# Minibinder variants against a Frankia DUF2314 domain-containing protein

A tryptophan on one of the target's strands marked the site, among aliphatic side chains and arginine-bearing loops. The target was a DUF2314 domain-containing protein from Frankia, and the binder was a 65-residue helical design. All structures and outcomes here came from computational prediction, not laboratory measurement.

Target sequence: MARDQAVFAARSRLVDVRRRFLGRDLPPLGTLIVRHQVAVPDGAEWPWALVSSWQHATLLGGRSLNDGAHPSVAHIRMGRPLRIRSADVVDWAIIDARGEIVEGAWTRRLRAPADTTA

Starting binder, the first incumbent: MVEEFLKKYPPEEVKRRYKIVIKLLAKIYPGLSKEEVAEVMGKKPSELTLLLLEGDEENEEEEKQ

Predicted starting complex, target first:
């Protein structure tokens, strides 16, 4: 799936994903992670973050799961808190208690999931 | 298999990320310790670990360009 098509698929489902997150409609001990775009000089990076709150539709709270690679985003560090605008979200994934991807991760490149549309 | 894909990454980095994932998940679900979360997730790194390593690789590739 081309990168733009994957981002579109992920973003078009965000309202439903938020509703499921807030309604605790995830697998037991499961989590929501999001991939968000951060601007760097002459480009962007797409770090992942673990979502801990989404009380307002436009603003997620969480902790980063990647480090920022470019010096301009050195404040993005694995394990550190951050806030994410939903407009910057480009992907999401629902992860079960064993760390397996149950749904989403539309932009991953290492494995083409057989059925990630729902 | 996840283990086959993980072979291309340094083993210490895979282990470090797995431990960080366990720590973060334990913070989200009160009432479970890191040991209890690790028991549920099992002893091997998961698809989440691989996804995060993939993300680092992609960001570093964009940085080099």
């Amino acid at each position: 799936m081309a990168r733009d098509q994957a981002v579109f698929a992920a973003r078009s489902r965000l309202v439903d994903v938020r509703r499921r997150f807030l309604g605790r409609d995830l697998p037991p001990l499961g989590t929501l992670i999001v991939r968000h775009q951060v601007a760097v000089p002459d480009g962007a990076e797409w770090p992942w973050a673990l979502v801990s709150s989404w009380q307002h539709a436009t603003l997620l709270g969480g902790r980063s799961l990647n480090d920022g690679a470019h010096p301009s985003v050195a404040h993005i560090r694995m394990g550190r808190p951050l806030r994410i605008r939903s407009a910057d979200v480009v992907d999401w994934a629902i992860i079960d208690a064993r760390g397996e991807i149950v749904e989403g991760a539309w932009t991953r490149r290492l494995r083409a999931p057989a059925d990630t549309t729902a | 298999m996840v283990e086959e894909f993980l072979k291309k990454y340094p083993p210490e980095e895979v282990k470090r990320r797995y431990k960080i994932v366990i720590k973060l998940l334990a913070k989200i679900y009160p009432g479970l310790s890191k040991e209890e979360v690790a028991e549920v997730m099992g002893k091997k790194p998961s698809e989440l670990t691989l996804l995060l390593l993939e993300g680092d690789e992609e960001n570093e590739e964009e940085e080099k360009q």

Trial 1. L48F, E54D and D56L, all in helix 4, were flagged as leaving predicted affinity about the same. F48 reached target I33 and L65 but lost the backbone hydrogen bond to target G99. D54 gave up target R108, R109 and L110, L56 lost the hydrogen bond to target N66, and the pose shifted. Added packing may have offset these losses; the incumbent stayed.

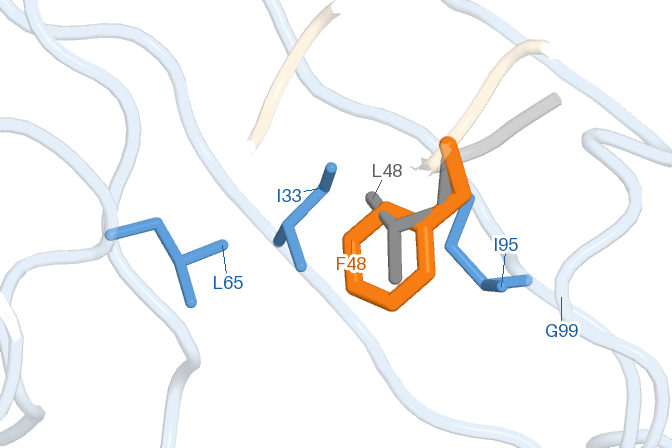
L48F beside target I33, L65, I95 and G99, with the old side chain gray, the new one orange and target residues blue. These views use one predicted model apiece and draw its polar contacts as dashes; the description keeps to bonds found in a majority of the models.

Trial 2. For E47F, L51Y and E57R, predicted binding weakened relative to the incumbent. E47 had touched target E100 and I101, L51 had rested against target W48 and R108, and E57 had paired with target R109. The variant could not be placed reliably, so repulsion between binder R57 and target R109 was only one possible cause.

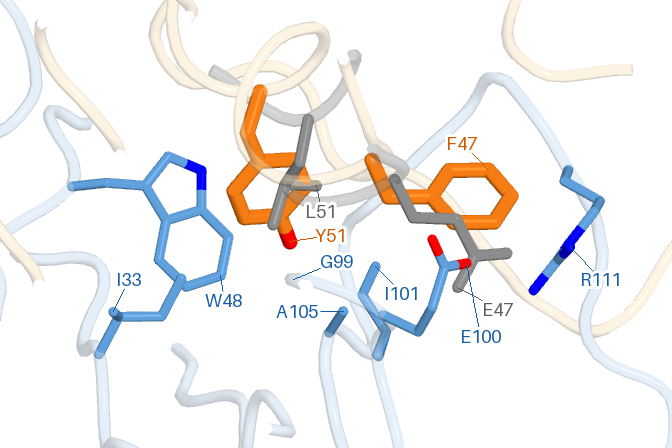
L51Y and E47F, overlaid on the earlier pose, with target W48, E100 and I101.

Trial 3. The Y9I, K27R and E47D mutations compromised predicted affinity. Y9 had made no steady contact, K27 had sat near the like-charged target R63, and E47 had hydrogen-bonded to the backbone of target I101. Aspartate may have been too short for that bond, but no dependable pose emerged to show it.

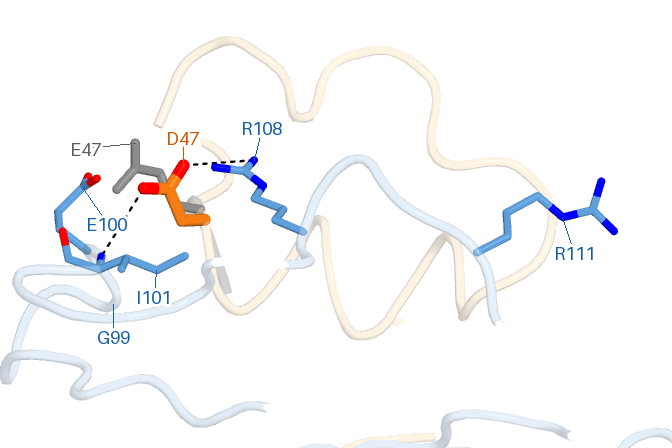
E47D with target E100, I101 and R108.

Trial 4. R17F and Y29L were flagged for a predicted affinity loss. R17 had lain against target M78, while Y29, in a loop, had covered target L29 and T31 and bonded to the G30 backbone. The new pose was uncertain, and the two effects could not be separated.

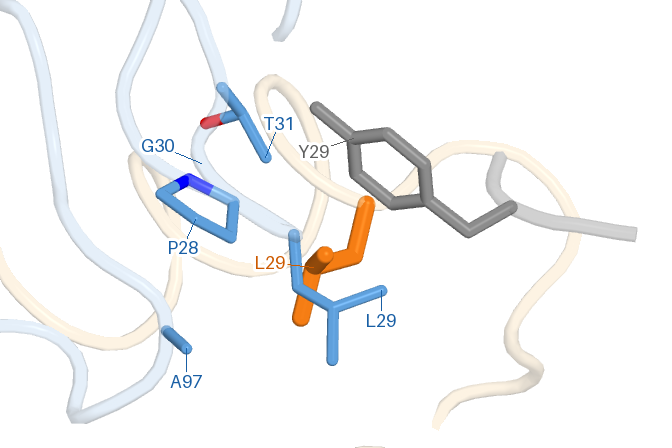
Y29L, overlaid on the earlier pose, with target L29, G30 and T31.

Trial 5. For S46A, binding was predicted to weaken. This serine, in the loop before helix 4, had hydrogen-bonded to the backbone of target G99. Alanine lacks the hydroxyl, which suggested that the bond helped seat the loop, although the variant's placement was unresolved.

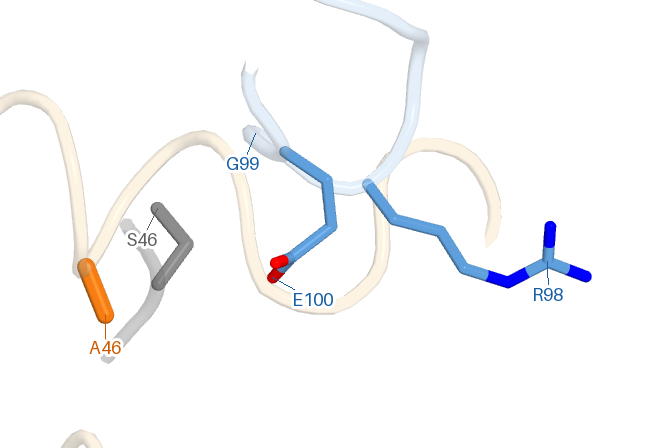
S46A, overlaid on the earlier pose, with target R98, G99 and E100.

Trial 6. The L48A mutation compromised modelled affinity. Leucine had packed against target I95 and G99 while sharing a backbone hydrogen bond with the glycine. No reliable pose resulted, but a methyl group was probably too small to cover this nonpolar patch.

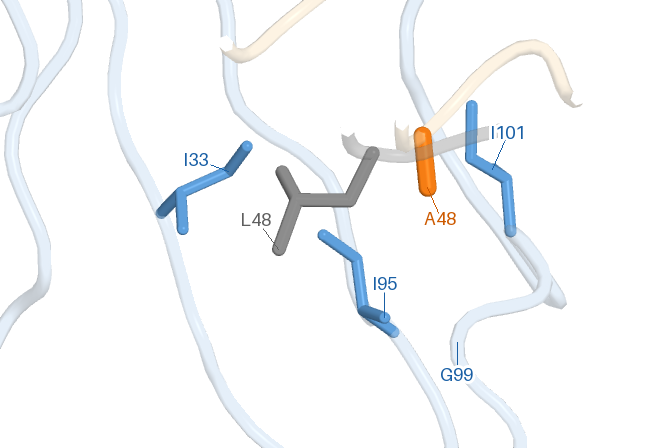
L48A with target I33, I95, G99 and I101.

Trial 7. E47R was flagged for a loss of computed affinity. Reversing the charge might have suited nearby target E100, but the glutamate had also bonded to the backbone of target I101. Losing that acceptor plausibly cost more, though the new contacts could not be assigned.

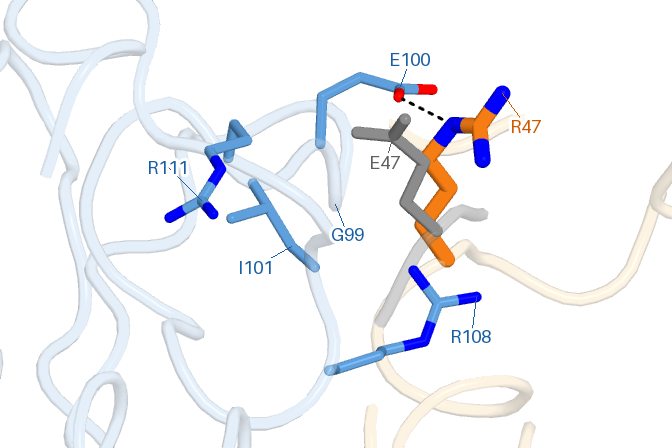
E47R with target E100, I101, R108 and R111.

Trial 8. For E60K, predicted binding improved greatly, and the variant became the incumbent. Neither side chain touched the target steadily. Elsewhere, binder E54 gained a salt bridge to target R108, losing its packing on target R109 and its bonds to the R109 and L110 backbones. These contacts did not readily explain so large a gain; lysine may have eased repulsion within the very acidic helix 4.

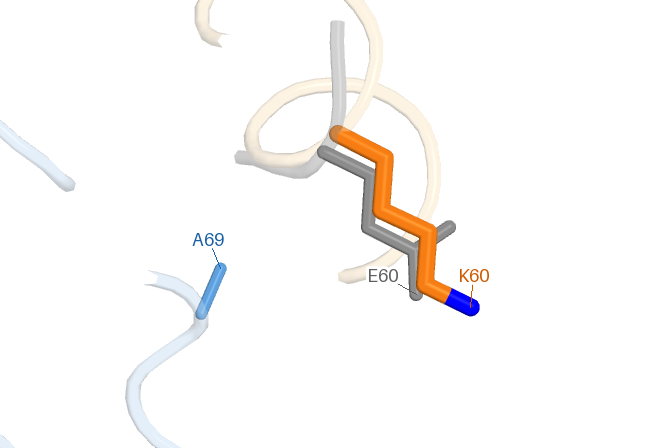
E60K with target A69.

Trial 9. The L48M, L52W and E62Y mutations severely compromised predicted affinity. M48 kept leucine's contacts and added target L65, W52 traded target W48 for M78, and Y62 exchanged a salt bridge to target R3 for packing against target V40. The bulky indole may have fitted poorly beside target W48, but its effect was not isolated.

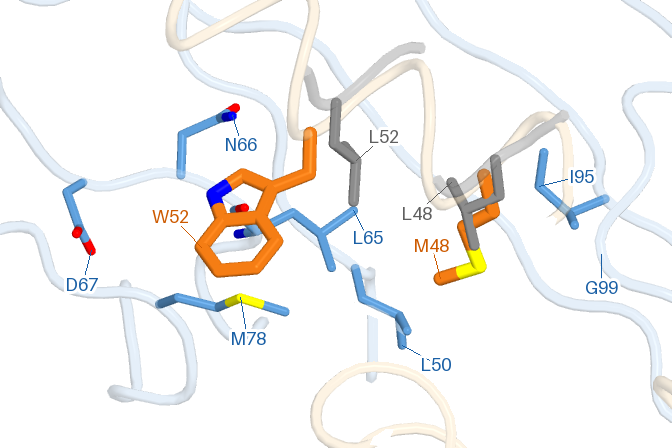
L48M and L52W with target L65, N66, M78, I95 and G99.

Trial 10. V40I, M41D and D56Q were flagged for a large predicted affinity loss. Q56 kept the bond to target N66 and added contacts with D67, but the pose shifted. Helix 3 let go of target A97 and R98, and binder Y29 and S46 lost their bonds to the target backbone. Aspartate may have been unable to replace methionine's packing along R98, despite its complementary charge.

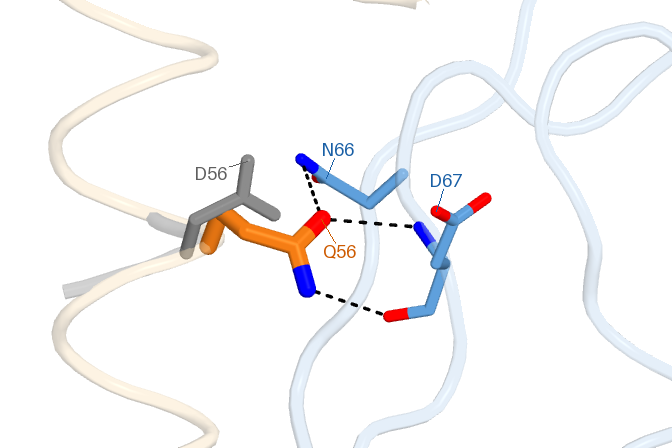
D56Q with target N66 and D67.

Trial 11. For F5E and V40I, predicted binding improved, and both were carried forward. In helix 1, position 5 exchanged packing against target R111 for a salt bridge to R109, while binder E58 took up contact with R111. I40 rested on target A97 as valine had. An acid suited this arginine-rich loop, though either mutation could have contributed.

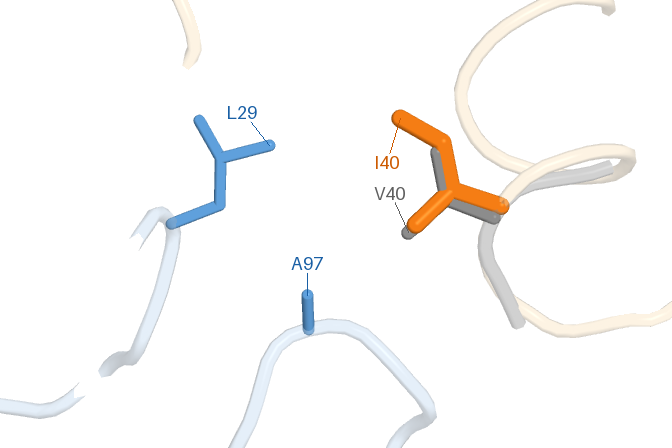
V40I with target L29 and A97.

Trial 12. The R17K, Y29F and E62A mutations boosted predicted affinity and entered the incumbent. K17 preserved arginine's contacts with target M78 and the L65 backbone. F29 still covered target L29 and T31, without tyrosine's hydrogen bond. A62 only grazed target A44 and A112, while binder E63 came near target H70 and E45. No single contact explained the gain.

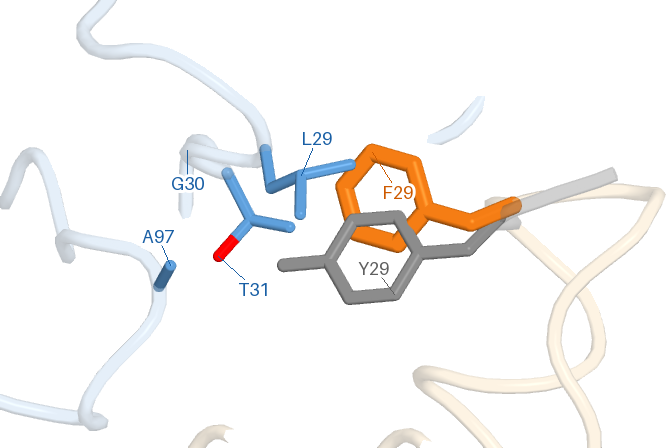
Y29F with target L29, G30, T31 and A97.

Trial 13. F29Y and N59S were flagged for a loss of modelled affinity. Tyrosine bonded to the backbones of target L29 and G30 but left T31. The shorter S59 still touched target E45 but lost the bond to the W46 backbone, and binder E58 lost contacts with target R109. The hydrogen bonds added at position 29 apparently did not compensate.

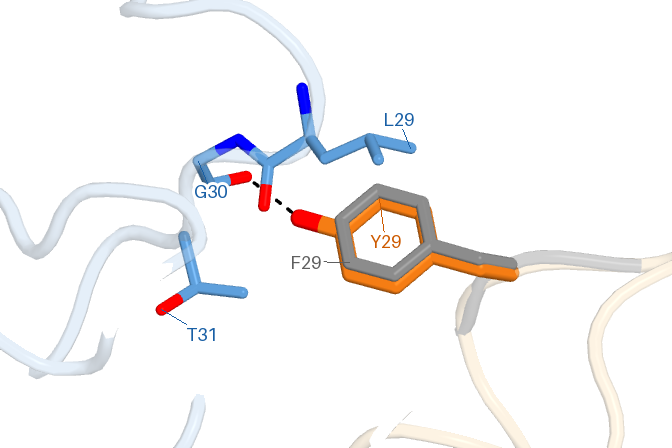
F29Y with target L29, G30 and T31.

Trial 14. For E5R, L32A and M41L, predicted binding weakened sharply. R5 replaced a salt bridge with a positive charge near target R108 and R109, and A32 no longer reached target L29. L41 stayed against target R98, while binder K17 lost its bond to target L65. Repulsion and lost nonpolar contact were both plausible causes.

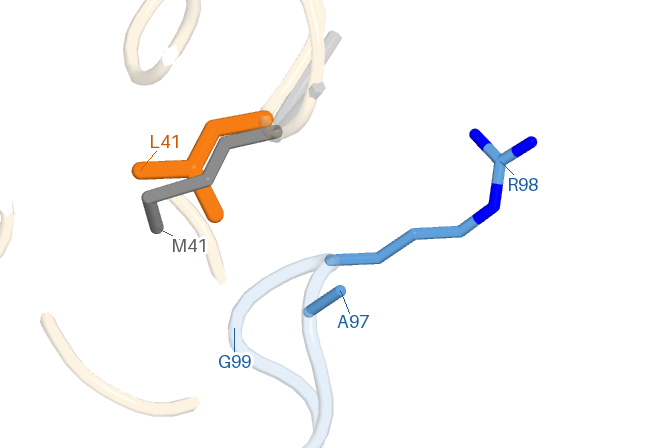
M41L with target A97, R98 and G99.

Trial 15. The M41F, E47S and N59Q mutations severely compromised computed affinity. F41 added target G99 to its contact with R98. S47 bonded to target E100 but lost the I101 backbone bond and the R108 salt bridge. Q59 traded the bond to target W46 for bonds to E45 and D67. Binder L25 and L48 also lost some packing, suggesting that the new polar contacts came with a poorer fit.

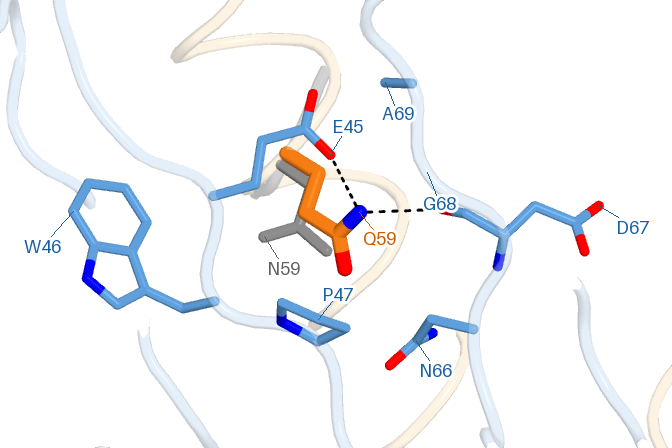
N59Q with target E45, W46, P47 and D67.

Trial 16. K17R, S46E and E47T were flagged for a large drop in predicted affinity. R17 lost the bond to target L65 and only brushed M78, and E46 left target G99. T47 bonded to that glycine instead, giving up the bond to target I101 and the R108 salt bridge. Despite new contacts elsewhere, binder L25 and F29 lost their packing, so the disturbance appeared to spread across the interface.

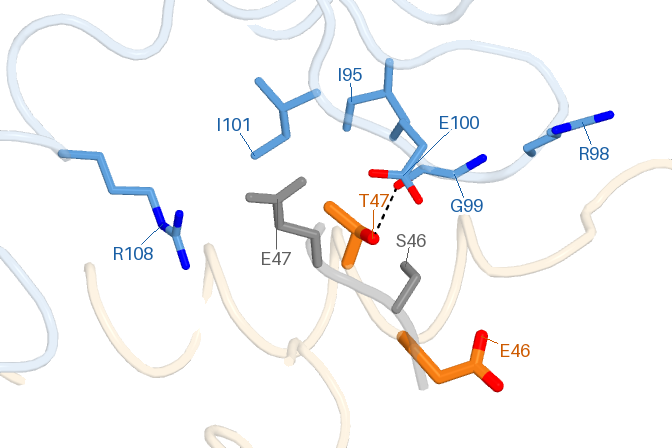
E47T and S46E with target I95, G99, E100, I101 and R108.

Trial 17. For F29H and E58P, predicted binding was far weaker than the incumbent's. H29 bonded to the backbone of target L29 but left T31. P58 lost the salt bridge to target R35 and the contacts with R109 and R111. The pose shifted, and binder E5 and E54 lost their salt bridges to target R109. Proline, lacking a backbone amide hydrogen, may also have distorted helix 4.

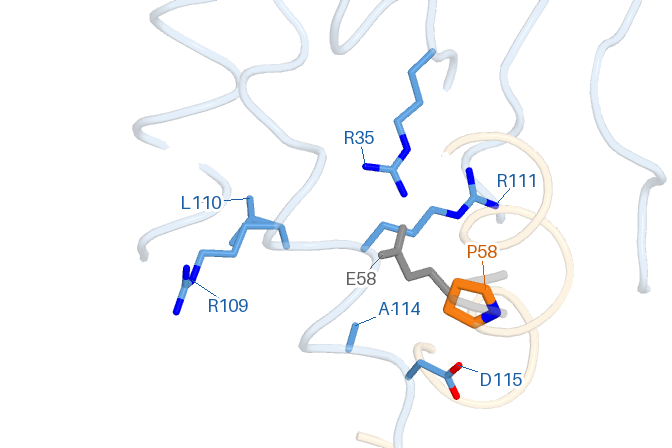
E58P with target R35, R109 and R111.

The best design came from trial 12 and carried F5E, R17K, Y29F, V40I, E60K and E62A. Its interface was modelled confidently, and its predicted binding was far better than that of the start.

Final sequence: MVEEELKKYPPEEVKRKYKIVIKLLAKIFPGLSKEEVAEIMGKKPSELTLLLLEGDEENKEAEKQ

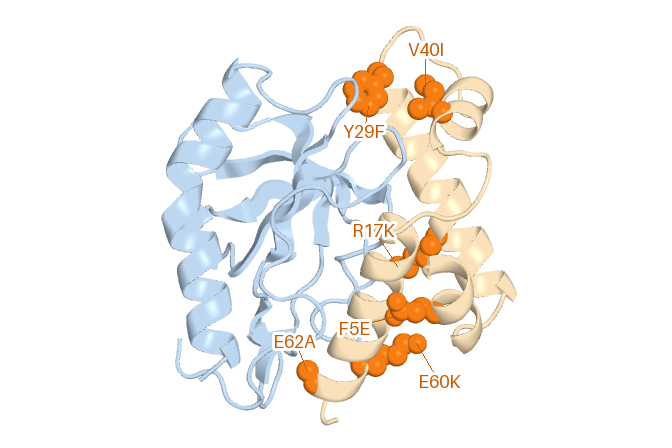
The final complex, with the target pale blue, the binder pale orange and side chains differing from the start as orange spheres.

The predictions favored a binder that held target G99 to I101 through S46, E47 and L48: a small hydroxyl, a long acid and a sizeable nonpolar side chain. Single mutations supported each of these, whereas most other preferences rested on combined changes or contacts alone. Leucines at binder positions 51 and 52 covered target W48, F29 and L32 covered target L29, and I40 and M41 lay against target A97 and R98. Binder K17 and N59 bonded to the target backbone at L65 and W46, respectively.

Charge was favored according to position, with glutamates at binder positions 5, 54 and 58 facing the target's R35, R108 and R109, and lysine at the noncontacting position 60. The predictions disfavored alanine at binder position 46 or 48 and arginine at 47. Less certainly, they argued against a positive charge at 5, a small residue at 32, aspartate at 41, tryptophan at 52, proline within helix 4, and hydrogen bonds gained at the expense of existing packing.